Client: The target is RNA polymerase subunit sigma-24 from the Parcubacteria group: MDTTDEDIVQRVQSGDTEAFALLIELYEKKITRYANKFLYNYQDREDAVQDVFIKAYQNIQSFRSGERFSPWIYRIAHNTFLNVVRKQSREKVSFFDTDQLFGANIPDEHEKELREQHWDREVLDQCLEKLDVKYREVLVLFYFEEKDYNEISEIMRIPKATVGVRLRRGRERIKKIYDETNKNI

The starting minibinder is: MKKDDDFSKKKIKKLMRELRKFFKKFKKRYKKPIKNGDPDDEDVRKLRIKLRFMFLKLYEELQKAL

A model of the two together, with the target as the first chain:
Amino acid sequence: MDTTDEDIVQRVQSGDTEAFALLIELYEKKITRYANKFLYNYQDREDAVQDVFIKAYQNIQSFRSGERFSPWIYRIAHNTFLNVVRKQSREKVSFFDTDQLFGANIPDEHEKELREQHWDREVLDQCLEKLDVKYREVLVLFYFEEKDYNEISEIMRIPKATVGVRLRRGRERIKKIYDETNKNI
Amino acid sequence: MKKDDDFSKKKIKKLMRELRKFFKKFKKRYKKPIKNGDPDDEDVRKLRIKLRFMFLKLYEELQKAL
């Protein structure tokens, strides 16, 4: 698979449009998983997933040689899912973020804990839903979609240092939500 | 100005909504829970991928008519 995504895209761009079905096969489960984590409890998640593929197909000619396809389609997914969140809540995404003010090298004592802790899947999804969107999106992209800092920076259009800060603060925040949820159960 | 095109655009938009409803009903009928990495039946999965692509192609053609 490591040599095929961008090759398939080039085939589609060159007129072999039937090859796009191969991209759907490669990404359907990934984009659906992303939707299930980011849009937990939202209606019409399947419509959002289908919109991602429609937009990717319609805009496939804008994909440039030398780019990686995974971050490209995830950016479409991110923007699509964020619009769903905005429509169903009054929560706003800030383009100016004070997290950048603390973009120094920050140790991450919770990263290993989050990867290794066996949280109940439904409890984790509920905790993610309660998390501020700016932290939810980086945690989902990093831990569930396995995007690195550069990819997340490209997907969300935020600096890499901000990705790091949001990941650290997101881990602290979701751990707090999890502890509060478990105390009351 | 594109006066008659506005009427055709309304019909096309209605058809696009009907296609979304059809695909959603299809997905509901053949949806299986995905837990612990359980795969769909291979034939159902391949059919779902093909139908999603066919819906996408038809949807794009209708949008081009707008």
């Amino acid at each position: 698979m490591d040599t095929t995504d961008e090759d398939i895209v080039q085939r589609v761009q060159s007129g072999d449009t039937e090859a796009f079905a191969l991209l759907i096969e490669l990404y359907e489960k990934k984009i659906t998983r992303y939707a299930n984590k980011f849009l937990y409890n939202y209606q019409d998640r399947e419509d959002a997933v289908q919109d991602v593929f429609i937009k990717a197909y319609q805009n496939i000619q804008s994909f440039r040689s030398g780019e990686r396809f995974s971050p490209w389609i995830y950016r479409i997914a991110h923007n699509t899912f964020l619009n769903v969140v905005r429509k169903q809540s009054r929560e706003k995404v800030s383009f100016f973020d004070t997290d950048q003010l603390f973009g120094a090298n920050i140790p991450d004592e919770h990263e290993k804990e989050l990867r290794e802790q066996h949280w109940d899947r439904e409890v984790l999804d509920q905790c993610l839903e309660k998390l501020d969107v700016k932290y939810r999106e980086v945690l989902v992209l990093f831990y569930f979609e396995e995007k690195d800092y550069n990819e997340i920076s490209e997907i969300m259009r935020i600096p890499k240092a901000t990705v790091g800060v949001r990941l650290r603060r997101g881990r602290e925040r979701i751990k707090k939500i999890y502890d509060e949820t478990n105390k009351n159960i | 100005m594109k006066k008659d095109d506005d009427f055709s655009k309304k019909k096309i938009k209605k058809l696009m909504r009907e296609l979304r409803k059809f695909f959603k009903k299809f997905k509901k009928r053949y949806k299986k829970p995905i837990k612990n990495g359980d795969p769909d039946d291979e034939d159902v999965r391949k059919l779902r991928i093909k139908l999603r692509f066919m819906f996408l192609k038809l949807y794009e053609e209708l949008q081009k008519a707008l």

Consultant: All structures and binding effects here are inferred by computation, not measured.

Client: What does the binder mutation K35->R do in the first round?

Consultant: K35 sits in the binder's loop, without steady target contact. The change is predicted to impair binding, and no reliable pose emerges. The contacts don't explain why. The starting design remains our baseline.

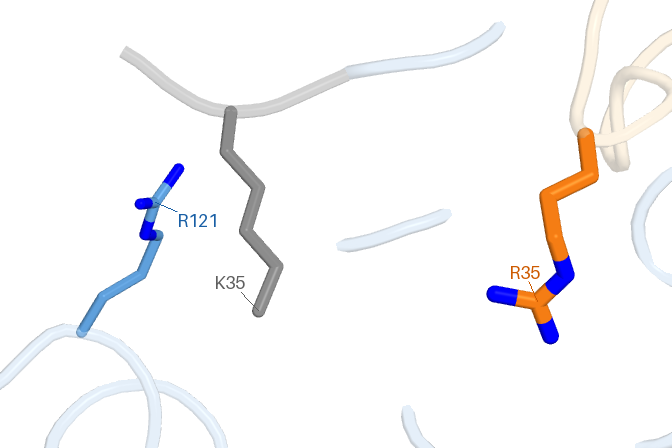
K35->R overlaid on the baseline pose near target R121, with the old side chain gray, the new one orange and target residues blue. Here and below, any dashes link polar atoms that lie close in one sampled model; a bond that most other predictions lack is treated as absent in the text.

Client: And K27->Q/Q63->R?

Consultant: K27, on binder helix 1, rests against target E46, while Q63, on helix 2, hydrogen-bonds to target Q58. The modelled interface improves, so both mutations enter the baseline. Glutamine keeps the E46 contact, arginine only grazes Q58, and binder R20 gains a salt bridge to target D47. Neither mutation can be credited alone.

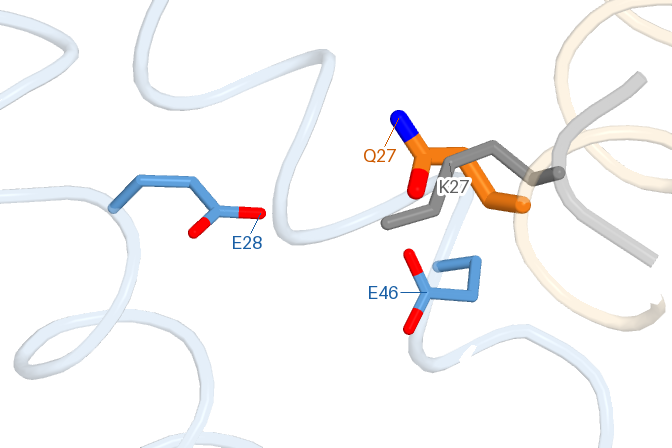
K27->Q with target E28 and E46.

Client: What about R52->K/F53->Y/L56->Y on helix 2?

Consultant: Binder R52 forms salt bridges with target E28 and E46. Binder F53 covers target F20, A21 and I24, and binder L56 meets target F20, F53, I54 and Y57. This variant is far less likely to bind, by the model, and cannot be placed reliably. Tyrosine may crowd position 56, though the three effects are inseparable.

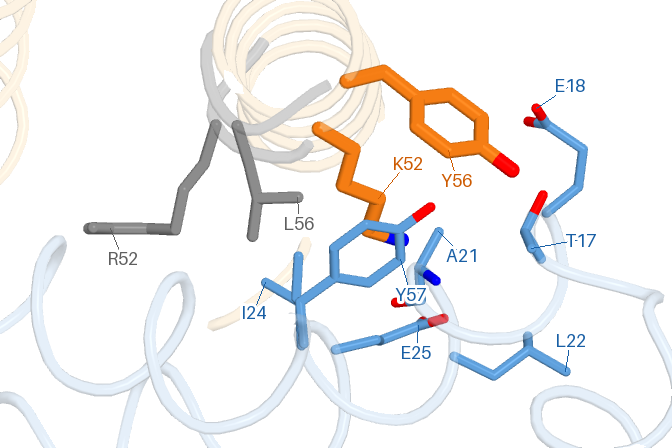
L56->Y and R52->K overlaid on the baseline pose, with target residues including A21, I24 and Y57.

Client: How does Q27->L/F53->K fare?

Consultant: Binder Q27 touches target E46, and binder F53 lies over target E18, F20, A21 and I24. Predicted affinity is much lower, with no dependable pose. Putting a charge on that largely nonpolar patch is a plausible cause, but the leucine may contribute.

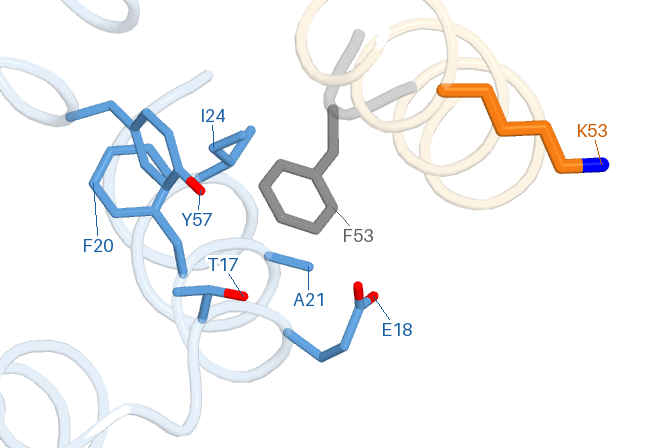
F53->K overlaid on the baseline pose, with target F20, A21 and I24.

Client: And L56->K by itself?

Consultant: Binder L56 nestles among target F20, F53, I54 and Y57. The modelled interface deteriorates sharply, leaving no trustworthy pose. Lysine probably has to shed water among these hydrophobic side chains without an acidic partner to compensate. The baseline stays.

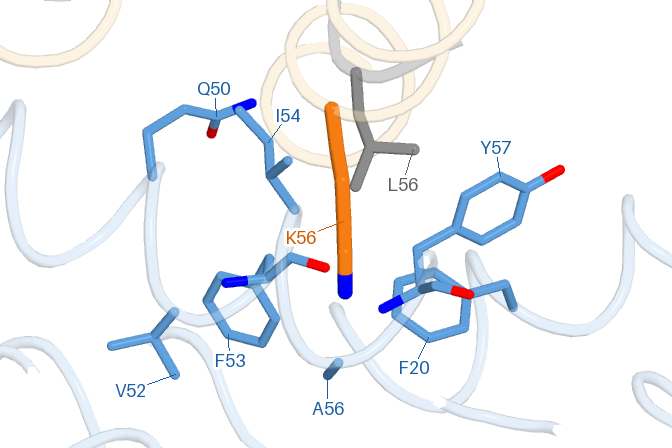
L56->K overlaid on the baseline pose, among target F20, F53, I54 and Y57.

Client: What happens with R52->Y?

Consultant: Besides pairing with target E28 and E46, binder R52 hydrogen-bonds to target Q50 and touches target F53. The mutation is predicted to improve binding and joins the baseline. Tyrosine lies against target I24, E28 and F53, while binder R20 now hydrogen-bonds to Q50. An aromatic ring seems to suit this partly nonpolar spot well enough to outweigh the lost salt bridges.

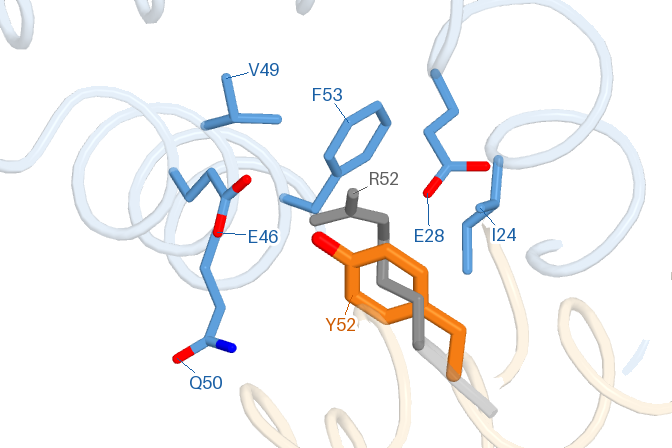
R52->Y with target I24, E28, E46, Q50 and F53.

Client: What comes of K24->E/F53->L/E60->K?

Consultant: K24, on binder helix 1, pairs with target D47. Binder F53 spans target T17, E18, F20, A21 and Y57, and binder E60 contacts target Y57 and Q58. By the model, binding becomes far less likely, and the pose is uncertain. Glutamate may repel D47 and leucine may cover less surface, but this round isolates neither.

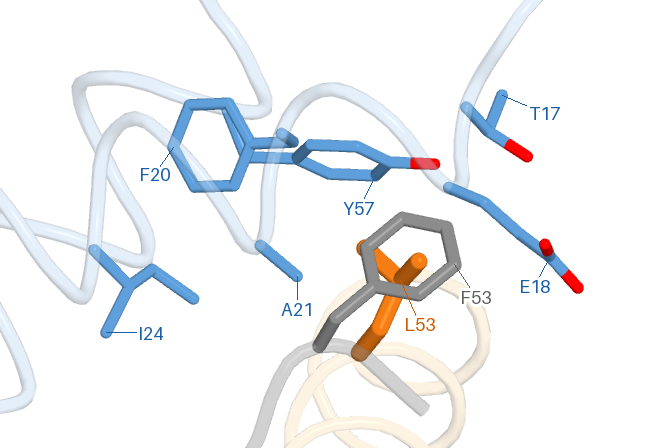
F53->L with target T17, E18, F20, A21 and Y57.

Client: And R20->Y/I49->F/Y52->E?

Consultant: R20, on binder helix 1, bonds with target D47, Q50 and D51. Binder I49 touches target A21, I24 and E25, and binder Y52 meets target I24, E28 and F53. Predicted affinity falls steeply, and no convincing pose is found. Losing arginine's polar network and placing an acid beside E28 are both plausible costs.

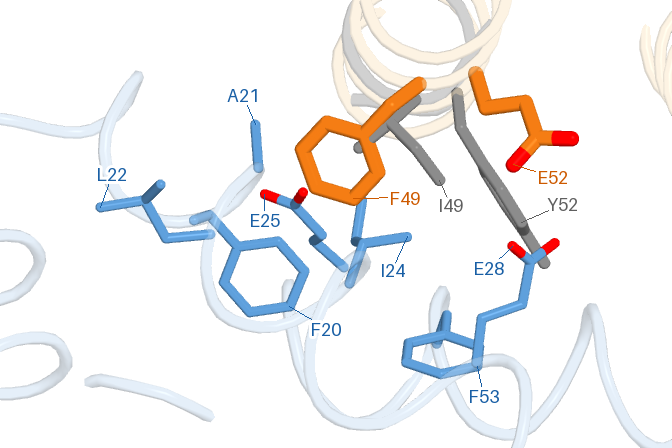
I49->F and Y52->E overlaid on the baseline pose, with target A21, I24, E25 and E28.

Client: What does K24->H do alone?

Consultant: Binder K24 has that salt bridge to target D47. The modelled interface deteriorates, so lysine stays. Histidine leans on target E46 instead. Being shorter and mostly uncharged, it is probably a poorer partner for this acidic stretch.

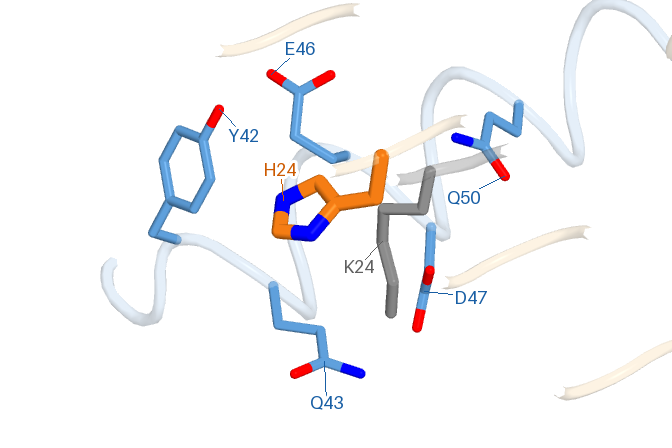
K24->H with target E46 and D47.

Client: How about K24->L/F53->Y/R63->M?

Consultant: Binder K24 pairs with target D47, binder F53 covers the patch around target F20, and binder R63 brushes target Q58. Predicted affinity is about the same, and the baseline holds. Leucine contacts target E46, D47 and Q50, while methionine hardly reaches Q58. Tyrosine keeps the ring's packing and adds hydrogen bonds to target T17 and the E18 backbone. These gains may offset the lost salt bridge.

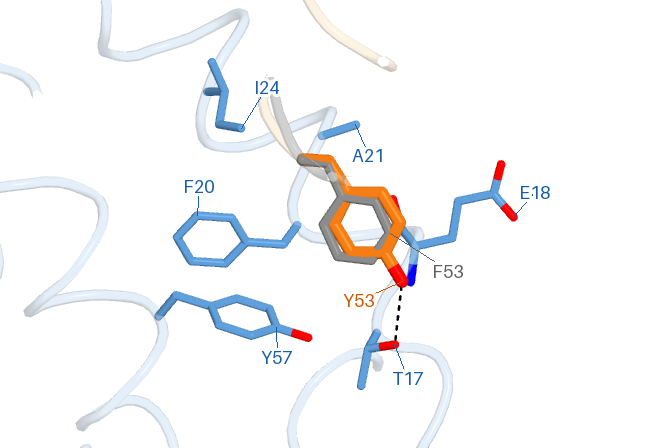
F53->Y with target T17, E18, F20 and A21.

Client: What follows from Y52->V/L56->I?

Consultant: Both binder residues touch target I24 and F53, with Y52 also reaching target E28, and L56 target F20, I54 and Y57. The pair is predicted to impair binding severely. Valine only skims I24, isoleucine loses F20 and I24, and binder R20 loses its hydrogen bonds. These beta-branched side chains probably leave the hydrophobic centre underfilled.

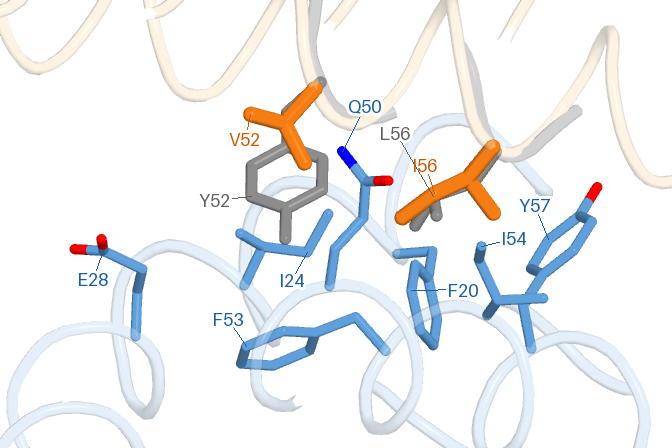
L56->I and Y52->V with target F20, I24, F53 and I54.

Client: And K24->R/F55->Y/E60->V?

Consultant: Binder K24 pairs with target D47. On helix 2, binder F55 rests on target Q50 and I54, and binder E60 on target Y57 and Q58. This variant is more likely to bind, by the model, and becomes the baseline. Arginine keeps the salt bridge, reaches target Y42, Q43 and E46, and makes a backbone hydrogen bond with Y42. Tyrosine hydrogen-bonds to Q50, and valine touches Q58. The wider polar network may explain the gain, which belongs to the three together.

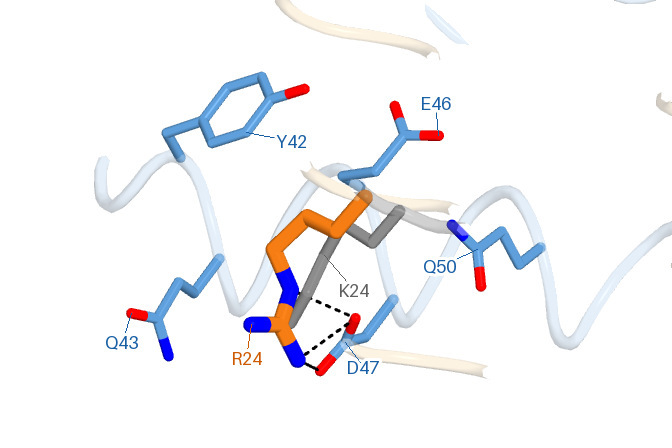
K24->R with target Y42, Q43, E46 and D47.

Client: What about Q27->L/K28->R/K35->A?

Consultant: Binder Q27 now hydrogen-bonds to target E28 and E46, its neighbour K28 contacts target Y42, and binder K35 has no regular partner. Predicted affinity is lower. Leucine scarcely touches target Q50, the new arginine pairs with E46, and alanine makes no steady contact. Binder R24 also lets go of target Y42 and Q43. The new salt bridge apparently cannot repay the lost hydrogen bonds and packing.

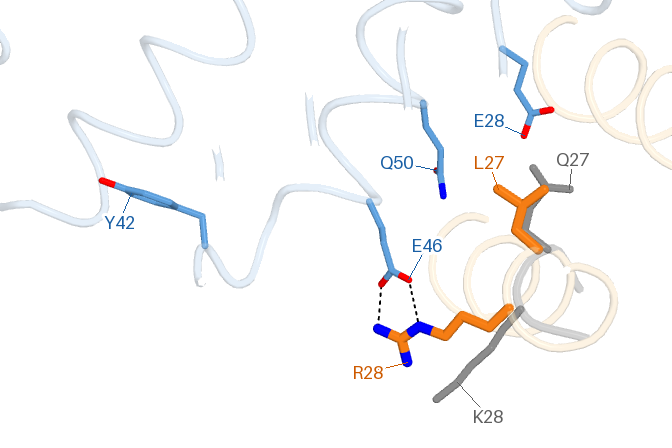
Q27->L and K28->R with target E28, Y42, E46 and Q50.

Client: And K35->A on its own?

Consultant: This binder loop lysine has no lasting hold on the target. Predicted binding is essentially unchanged, so the baseline keeps it. Alanine finds no partner either, which suggests that the previous round's loss comes from binder position 27, 28 or both.

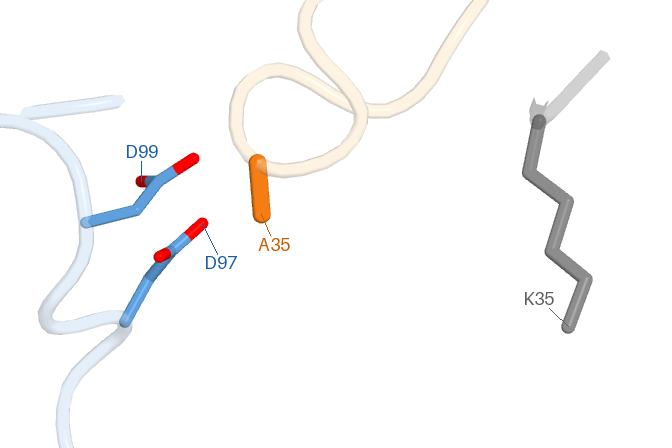
K35->A with target D97 and D99, the baseline binder overlaid on the new pose.

Client: What does L56->V do?

Consultant: Binder L56 currently contacts target F20, I24, F53 and I54. The variant is about as likely to bind, by the model, and leucine stays. Valine touches target F53, I54 and Y57, so a smaller hydrophobic residue seems acceptable. That points to position 52 as the likelier problem in Y52->V/L56->I, without proving it.

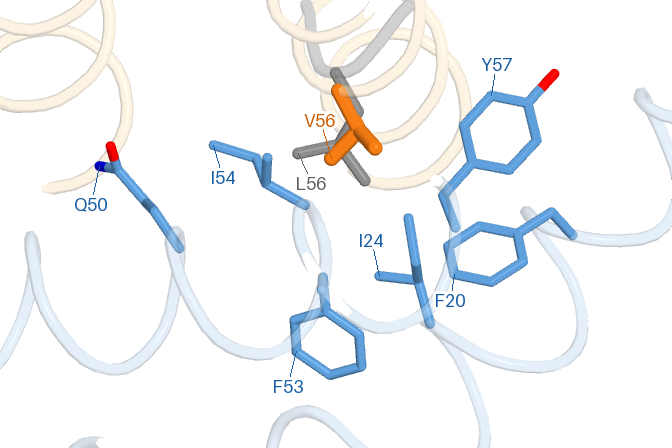
L56->V with target F20, I24, F53, I54 and Y57.

Client: Which design comes out best overall?

Consultant: The one carrying K24->R/K27->Q/R52->Y/F55->Y/E60->V/Q63->R. Its predicted affinity is far higher than the starting design's, and its interface is modelled with confidence: MKKDDDFSKKKIKKLMRELRKFFRKFQKRYKKPIKNGDPDDEDVRKLRIKLYFMYLKLYVELRKAL

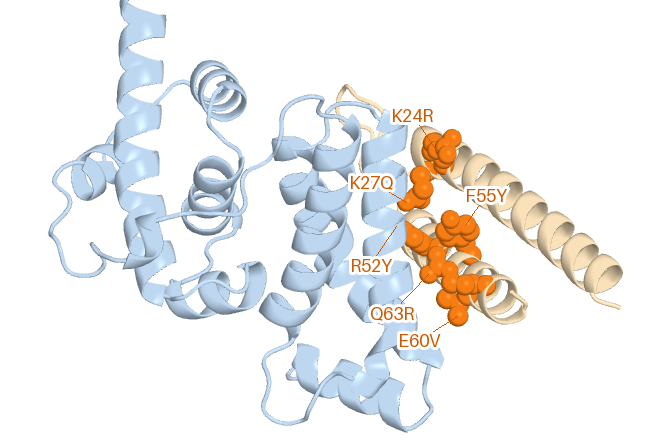
The whole final complex, with the target pale blue, the binder pale orange and side chains that differ from the start as orange spheres.

Client: So what does this target want from a binder?

Consultant: The predictions favor a hydrophobic face on binder helix 2, where I49, Y52, F53 and L56 cover target F20, A21, I24, F53 and I54. Tyrosine at binder position 52 is the only gain traced to a single mutation. Position 53 appears to suit an aromatic ring, and 56 takes leucine or valine.

Around that core, they favor positive charges and hydrogen-bond donors. Binder R20 and R24 engage target D47, with R20 also reaching target Q50 and D51. Binder Q27 and K31 meet target E28 and E46, binder R45 and R48 pair with target E25 and E28, and binder Y55 bonds to target Q50.

On the binder, the predictions argue against lysine at 56, histidine at 24 and, for unclear reasons, arginine at 35. Acids at 24 or 52, valine at 52, lysine or leucine at 53, leucine at 27 and replacing R20 also look risky, though that evidence comes only from combined mutations.